# Fitting a nanobody to the loops and strands of a cupin

A surface made of prolines, a glycine, exposed hydrophobic side chains and scattered charges poses a mixed chemical problem. A binder has to cover the nonpolar parts while leaving backbone groups and charges with suitable partners or access to water. Here that surface belongs to a cupin from Pseudomonadota, and the binder is a 123-residue nanobody. All structures and binding effects described here are computed estimates that experiments would have to confirm.

Target sequence: MDNISYKVLLRTDRSWDGECYDPYPSGPPELSLLRYEIPPRAVVPWHRHFAPCVGMVVSGTLHVESRSGLWRVLEAGDALPEMVETAYRGIAGDEPVVVLVFHAGVKGMPTTIFDSP

Starting nanobody: EVQLLESGGGEVQPGGSLRLSCAASGFTFSDYDMSWYRQAPGKQREWVSTISDEGYTNYAESVKGRFTISRDNAKNTLYLQMSSLRAEDTAVYYCATRREEVDITTGPGGYYWGQGTLVTVKP

The two are predicted to dock like this:
Amino acid sequence: MDNISYKVLLRTDRSWDGECYDPYPSGPPELSLLRYEIPPRAVVPWHRHFAPCVGMVVSGTLHVESRSGLWRVLEAGDALPEMVETAYRGIAGDEPVVVLVFHAGVKGMPTTIFDSP
Amino acid sequence: EVQLLESGGGEVQPGGSLRLSCAASGFTFSDYDMSWYRQAPGKQREWVSTISDEGYTNYAESVKGRFTISRDNAKNTLYLQMSSLRAEDTAVYYCATRREEVDITTGPGGYYWGQGTLVTVKP
Repeated sequence: MDNISYKVLLRTDRSWDGECYDPYPSGPPELSLLRYEIPPRAVVPWHRHFAPCVGMVVSGTLHVESRSGLWRVLEAGDALPEMVETAYRGIAGDEPVVVLVFHAGVKGMPTTIFDSP
Repeated sequence: EVQLLESGGGEVQPGGSLRLSCAASGFTFSDYDMSWYRQAPGKQREWVSTISDEGYTNYAESVKGRFTISRDNAKNTLYLQMSSLRAEDTAVYYCATRREEVDITTGPGGYYWGQGTLVTVKP
């Protein structure tokens, strides 16, 4: 009953679209963890990240798609190796979506830019 | 209200230099990271450089060694010194800072943007 265990949710050198990550950027670290709350059927606009980062769906269903037409459906408990420098967008299903996004960032470097609407 | 106003753009020969400025108001300038972005016709807006509130700097690989970002907190002004300019540096350059709000569906992606200043490097 007192067993401590773990399960690997994500271990990869490439984003969900199959592209290899570049090496991590150099510089003084600045970690961040963001909690996105996405209303039902809302669209997370097209956006690009600047360094490898990881998303995890806490609740709800999130559809992600790239401009090239690749797509994934993420359920609660799923982890996502985020795309870097290539834009993708998200679309919430019929229920609210909560996503945590971890950035292993660098001071003086942005994490994410959203495209203009 | 947050305002960012870029200036200093213009035409320059390859190998030339320009210094861009961004006058900021409507927030406590010294508490925020400040960035330069650029957008060439028909291309996505790309990150150029950022200087943190603590003075740490970073650069996109394409400009490293040629551009220098700096800030003057007493004047609420951000600078970009550009040297060894090339044709591919031709773009509208934008000043940007992080928004405090978390609602990404109603604004330009979590950042405040200036109007931009055009830099043209002649072929």

Numbering runs sequentially along each chain and follows no antibody scheme. In the starting model, the binder's CDR2 loop meets target P28, K107 and G108, while I104 in CDR3 lies against target P45 and F114. From the binder's framework, Y37 contacts target I113, W47 covers target F50, M109 and P110, and Q44 and R45 form hydrogen bonds with target R48.

Each mutant is made from the current lead, the best design so far, and ranked against it. All edits are in the binder.

## P108G

The P108G mutant ranks better than the starting design and becomes the current lead. Neither proline nor glycine keeps a steady contact with the target from this CDR3 position, so contacts do not explain the gain. Proline restricts the backbone, and removing it may let the loop settle more comfortably.

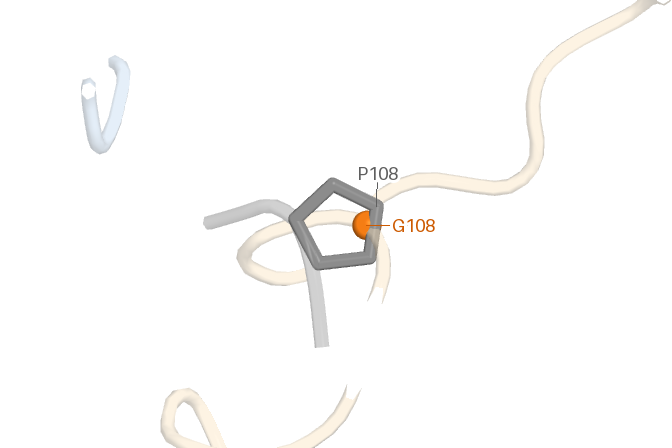
The P108G edit, with the old side chain in gray and the new residue in orange; target residues, blue in the close-ups, are too distant to appear here. The close-ups each come from a single predicted structure, whose polar contacts are dashed; the text goes by what most predictions agree on, which may be fewer bonds.

## T105F

With T105F, the design ranks worse, so threonine stays. This CDR3 residue only grazes target V43, and with phenylalanine the nanobody cannot be placed reliably on the target. The ring may be too bulky for the position, but there is no dependable structure to check that against.

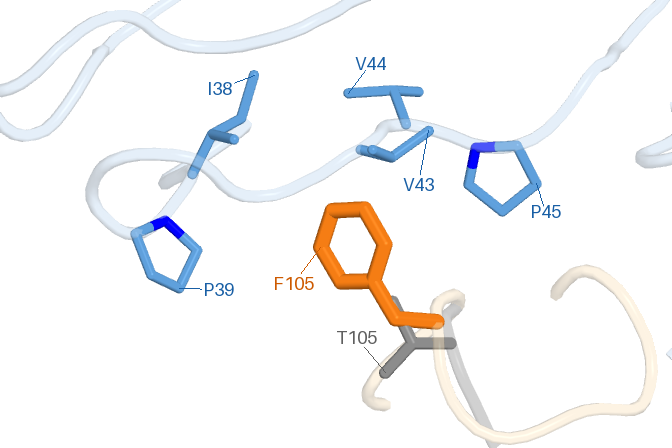
T105F beside target I38, P39, V43, V44 and P45.

## I104L

I104L ranks better and is carried forward. In the current lead, this CDR3 isoleucine rests against target Y36, P45 and F114, and leucine keeps the same partners. The two side chains are isomers, but leucine branches farther from the backbone, which may suit the shape of this hydrophobic patch.

Elsewhere, binder N58 gains a hydrogen bond to the backbone of target K107 and contact with target G108, while binder Y111 loses its bond to the backbone of target T112. The benefit may therefore be partly indirect.

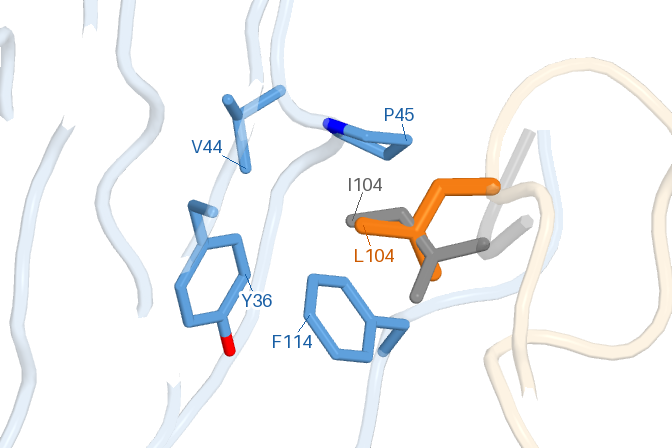
I104L among target Y36, V44, P45 and F114.

## Y111Q

The Y111Q mutant ranks far worse and is set aside. The CDR3 tyrosine lightly touches target P110 and T112, whereas glutamine brushes target T112, I113 and F114. Binder W113 gains contact with target I113, but binder N58 loses its hydrogen bond to the backbone of target K107. Such faint local contacts explain little, and the penalty may reflect a wider shift in how this version of the nanobody sits.

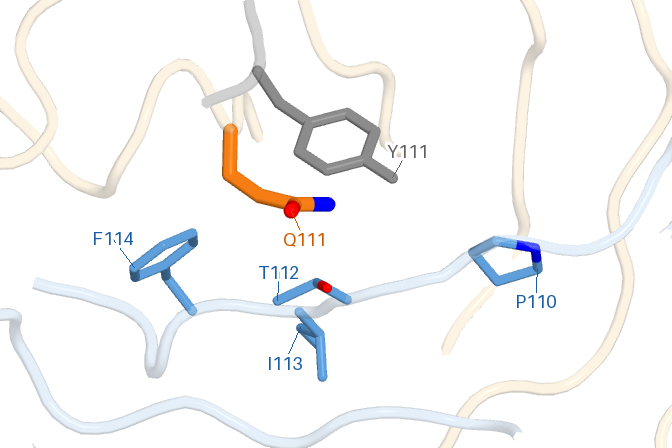
Y111Q with target P110, T112, I113 and F114.

## T50H

T50H ranks far worse, leaving the current lead unchanged. The CDR2 threonine sits against target G108, and the histidine mutant yields no trustworthy binding geometry. Because glycine has no side chain, contact with it means a close approach to the target backbone. An imidazole ring plausibly needs more room than that allows.

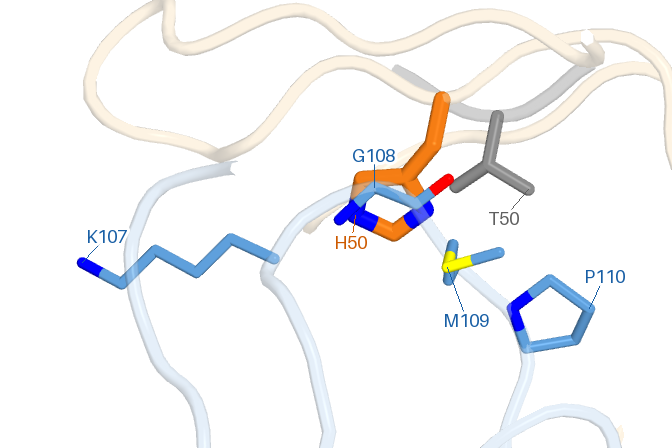
T50H facing target K107, G108, M109 and P110.

## N58H

After the N58H edit, the design ranks far worse, and asparagine is retained. From CDR2, it forms a hydrogen bond with the backbone of target K107 and lies against target G108. With histidine, the modelled placement becomes uncertain. Histidine can also form hydrogen bonds, so the likely difficulty is that its ring differs from a small amide in size and geometry.

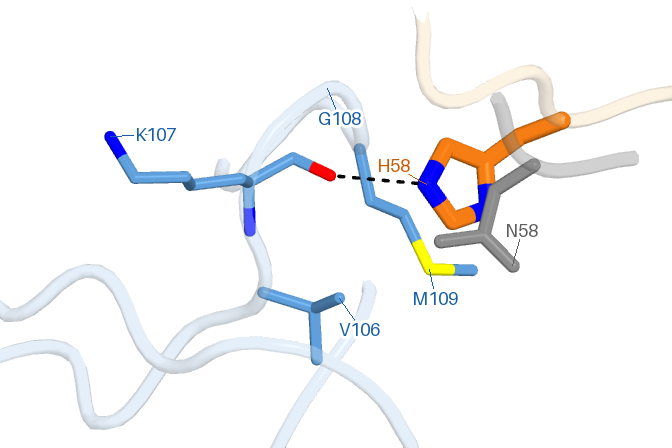
N58H alongside target V106, K107, G108 and M109.

## Y56K

Y56K gives a mutant that ranks far worse and is dropped. The CDR2 tyrosine lies against target P28 and K107, where an aromatic face suits both the proline ring and the hydrocarbon stem of lysine. No reliable arrangement emerges for the mutant. Losing that flat surface probably matters, and a positive charge near target K107 may add to the cost.

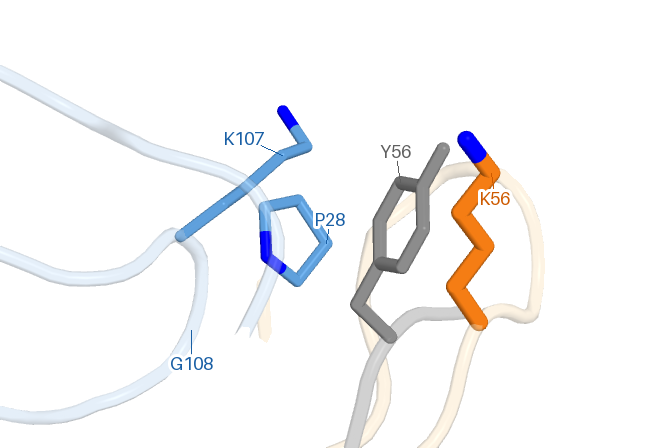
Y56K near target P28, K107 and G108.

## G108D

The G108D mutant ranks better and takes over as the current lead. Like glycine, aspartate at this CDR3 position has no persistent target contact. In the framework, however, binder Q44 gains contact with target D115 and a hydrogen bond to the backbone of target S116.

Flexibility alone cannot explain the order at this position, since aspartate is more restricted than glycine. An indirect effect on the shape of the loop or the tilt of the nanobody is plausible.

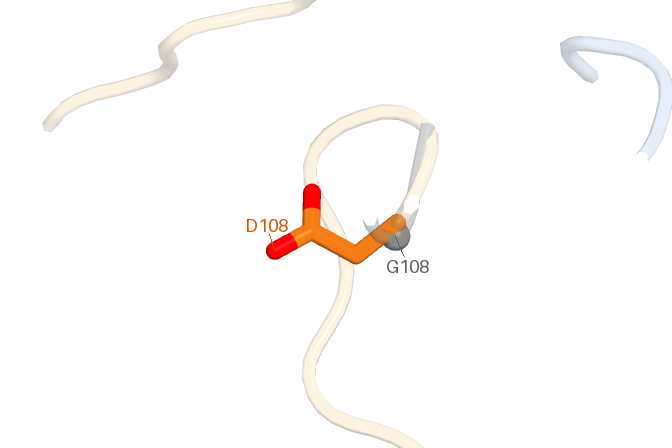
The G108D edit, with no target residue near enough to be drawn.

## Y56G

Y56G ranks far worse, so tyrosine remains. Glycine removes the whole side chain that covers target P28 and K107, and the complex can no longer be modelled with confidence. This edit adds no charge, which suggests that loss of the ring is a problem shared with Y56K, although glycine may also loosen CDR2.

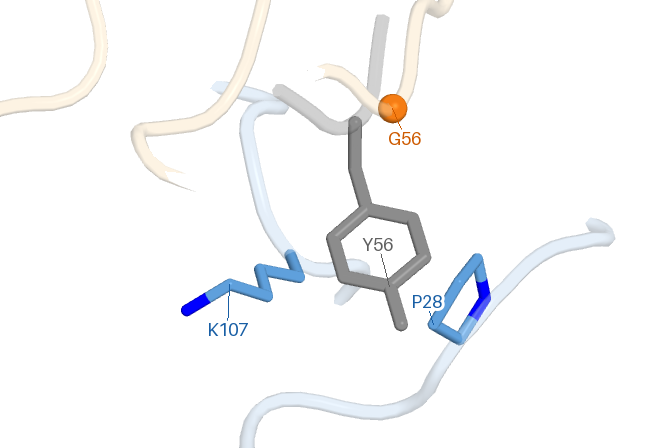
Y56G opposite target P28 and K107.

## D33N

With D33N, the mutant ranks worse and is not kept. The CDR1 aspartate sits close to target E30, an apparently unfavorable pairing of negative charges. Asparagine removes the binder's charge and keeps a slight contact with E30, but binder N58 loses contact with target M109. Aspartate may help position the neighboring loops in a way that outweighs the repulsion.

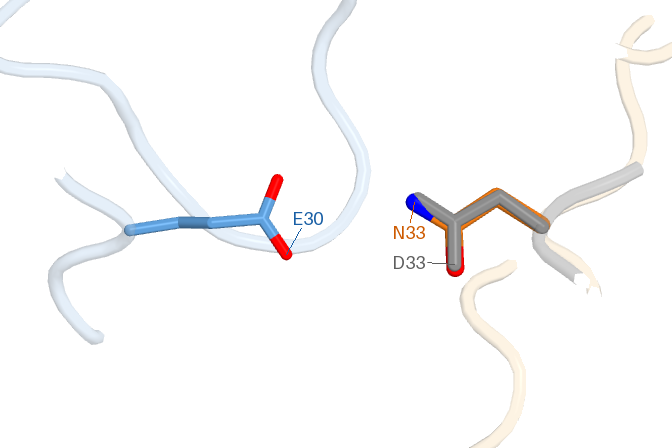
D33N next to target E30.

## G109W

The G109W edit ranks worse, and glycine stays. This CDR3 glycine only skims target F114, while tryptophan presses against both F114 and target P45. At the same time, binder L104 loses its contact with P45, so the new ring appears to compete for a patch that is already occupied.

Binder Q44 also trades its hydrogen bond to the backbone of target S116 for one to target R48. Binder Y111 gains a bond to the backbone of target T112, and binder N58 loses contact with target M109.

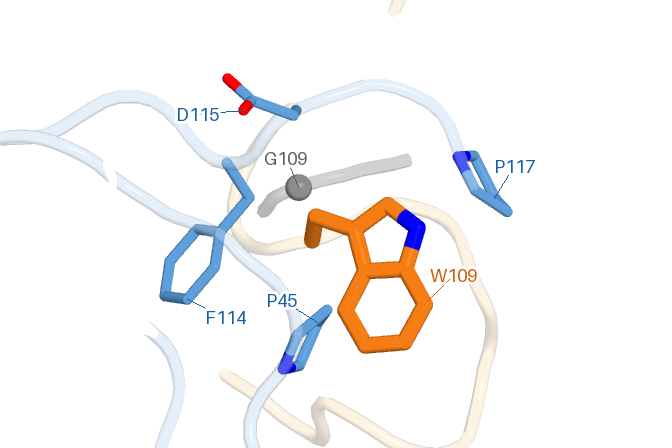
G109W with target P45, F114, D115 and P117.

## Y111Q with D108 in place

Made from the current lead, Y111Q ranks better and is kept. Tyrosine's light contacts with target P110 and T112 disappear, and glutamine finds no steady partner on the target. Binder N58 now bonds to the backbone of target G108 through its side chain instead of its own backbone. Binder R45 loses its backbone hydrogen bond to target R48, and binder W47 loses contact with target M109.

The same edit ranks far worse when binder position 108 is glycine, and that position is the only difference between the two backgrounds. The two CDR3 residues thus appear to be coupled, perhaps through loop conformation. The outcome of an edit depends on the sequence in which it is made.

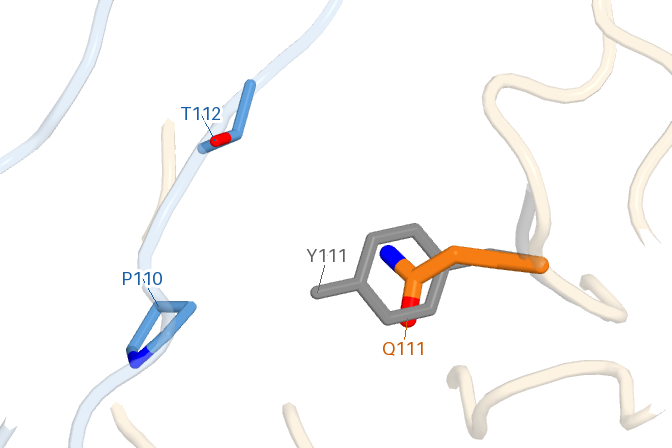
Y111Q near target P110 and T112.

## G109P

G109P ranks far worse, and the current lead stands. Proline makes fuller contact with target F114 than glycine does, but binder N58 loses its hydrogen bond to the backbone of target G108. Binder Q44 leaves target D115 and S116 and, along with binder R45, engages target R48.

Both tryptophan and proline add local contact here while disturbing other parts of the interface. Glycine's small size or backbone freedom may be what lets CDR3 fit.

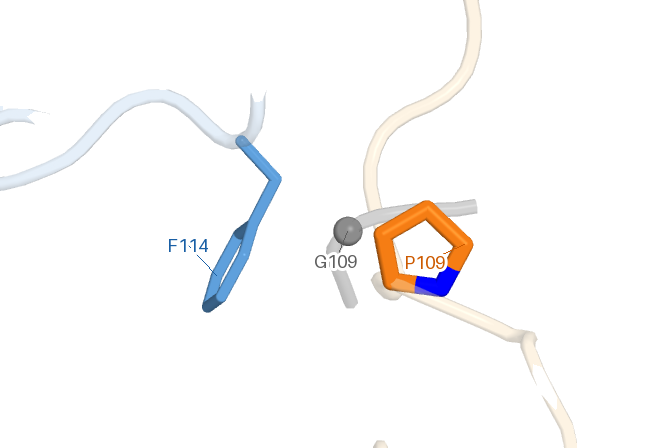
G109P beside target F114.

## L104F

The L104F mutant ranks far worse, so leucine is retained. Phenylalanine meets the same target residues, Y36, P45 and F114, and the contacts alone do not account for the drop. Since leucine also outranks isoleucine, the patch seems to select for a particular shape, which a larger, rigid ring may match poorly.

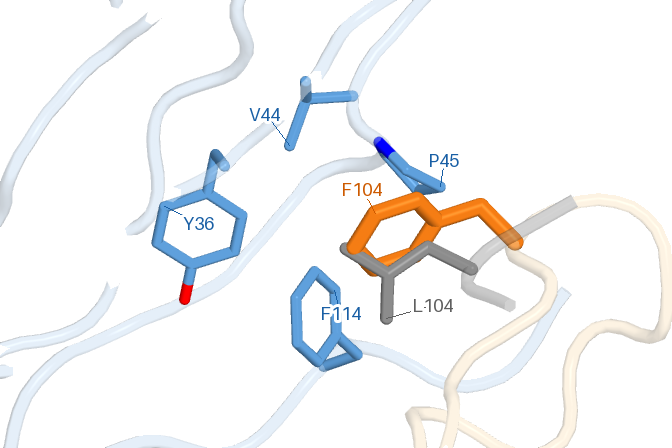
L104F among target Y36, V44, P45 and F114.

## Y56V

Y56V produces a design that ranks far worse and is discarded. Valine keeps contact with target K107 but loses target P28. Binder R45 regains its backbone bond to target R48 and binder W47 its contact with target M109, without making up the difference. Taken together, the lysine, glycine and valine mutants suggest that this position needs a side chain broad enough to span target P28 and K107.

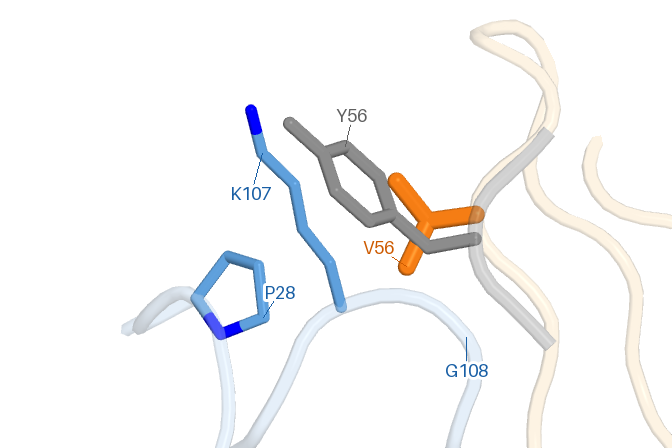
Y56V with target P28, K107 and G108.

## N58V

With N58V, the design ranks far worse, and asparagine stays. Valine still touches target G108, but its side chain cannot form a hydrogen bond to that backbone, and contact with target M109 is lost. Binder Q44 moves from target D115 and S116 to R48, binder R45 engages target R48 and I113, and binder D33 is no longer close to target E30. Read alongside N58H, this points to a preference for a compact amide against the exposed backbone of the target loop.

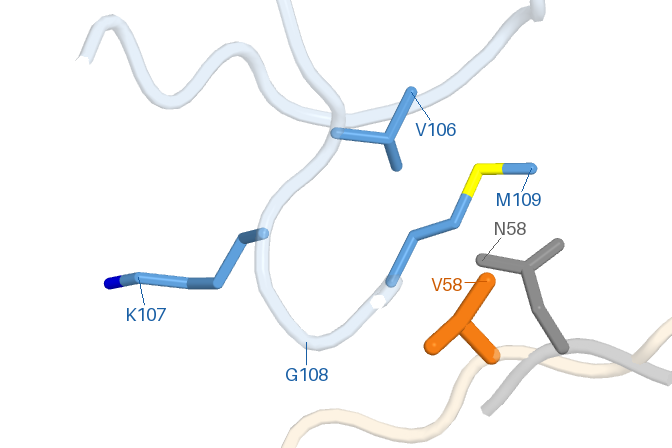
N58V facing target V106, K107, G108 and M109.

## D33L

D33L ranks far worse and is not carried forward. Leucine removes the like-charge pairing with target E30 and makes only glancing contact with target G108 and M109. Binder Q44 loses target D115 and S116, while binder R45 regains its backbone bond to target R48. Both uncharged replacements fall below aspartate, which suggests a structural role that its target contacts do not reveal.

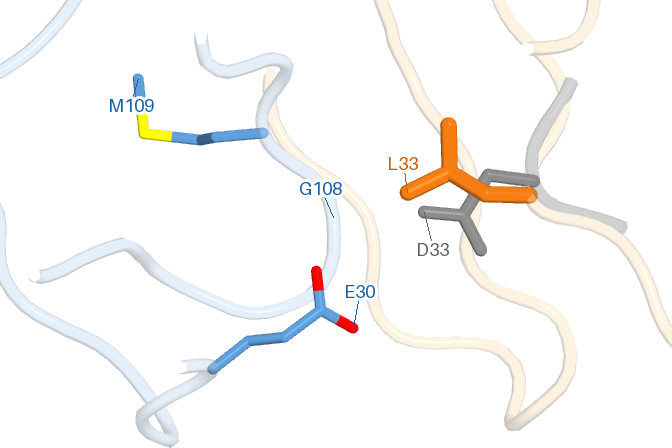
D33L near target E30, G108 and M109.

## R98E

The R98E mutant ranks worse, so arginine remains. Neither residue holds a lasting contact with the target from this CDR3 position, and the interface offers no direct explanation. Reversing the charge may disturb the nanobody's own loop, which already carries several acidic residues.

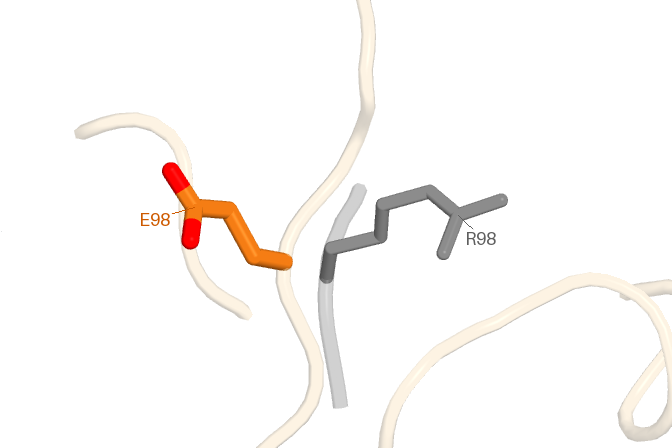
The R98E edit, with no target residue within drawing distance.

## The resulting design

The best design overall carries I104L, P108D (by way of glycine) and Y111Q. It ranks far better than the starting nanobody, and its interface is predicted with confidence.

Final sequence: EVQLLESGGGEVQPGGSLRLSCAASGFTFSDYDMSWYRQAPGKQREWVSTISDEGYTNYAESVKGRFTISRDNAKNTLYLQMSSLRAEDTAVYYCATRREEVDLTTGDGGQYWGQGTLVTVKP

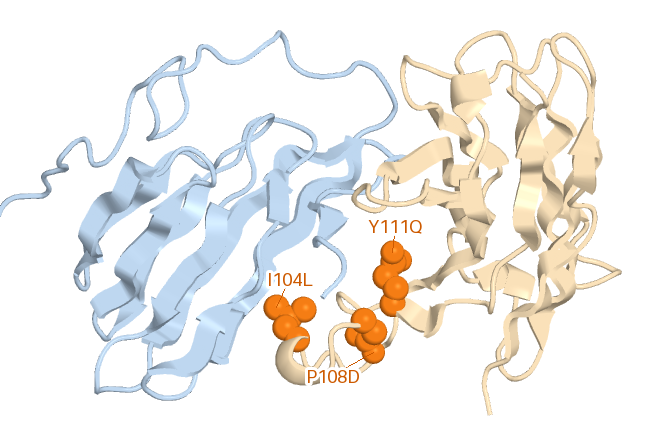
The whole final complex, with the target in pale blue, the binder in pale orange and the side chains that differ from the start as orange spheres.

## What this target wants from a binder

The predictions favor a close fit between CDR2 and the target loop from K107 to M109. That means a small threonine at binder position 50, an asparagine at 58 to bond with the target backbone, and a broad aromatic tyrosine at 56 spanning target P28 and K107. In CDR3, they favor leucine at 104 against target Y36, P45 and F114.

The modelled interface also includes a salt bridge from binder E54 to target K107, binder Y37 against target I113, binder W47 against target F50 and P110, and binder Q44 at target D115 and S116. No mutant tests these binder positions directly.

Among the binder's supporting positions, the predictions favor keeping D33, R98, T105 and G109, and pairing Q111 with D108 rather than with glycine. They disfavor bulky rings at 50, 58, 104, 105 and 109, proline at 108 or 109, and loss of the ring at 56 or the amide at 58. Neither adding a contact nor removing an apparent repulsion is enough to improve predicted binding, so each edit has to be judged across the whole interface.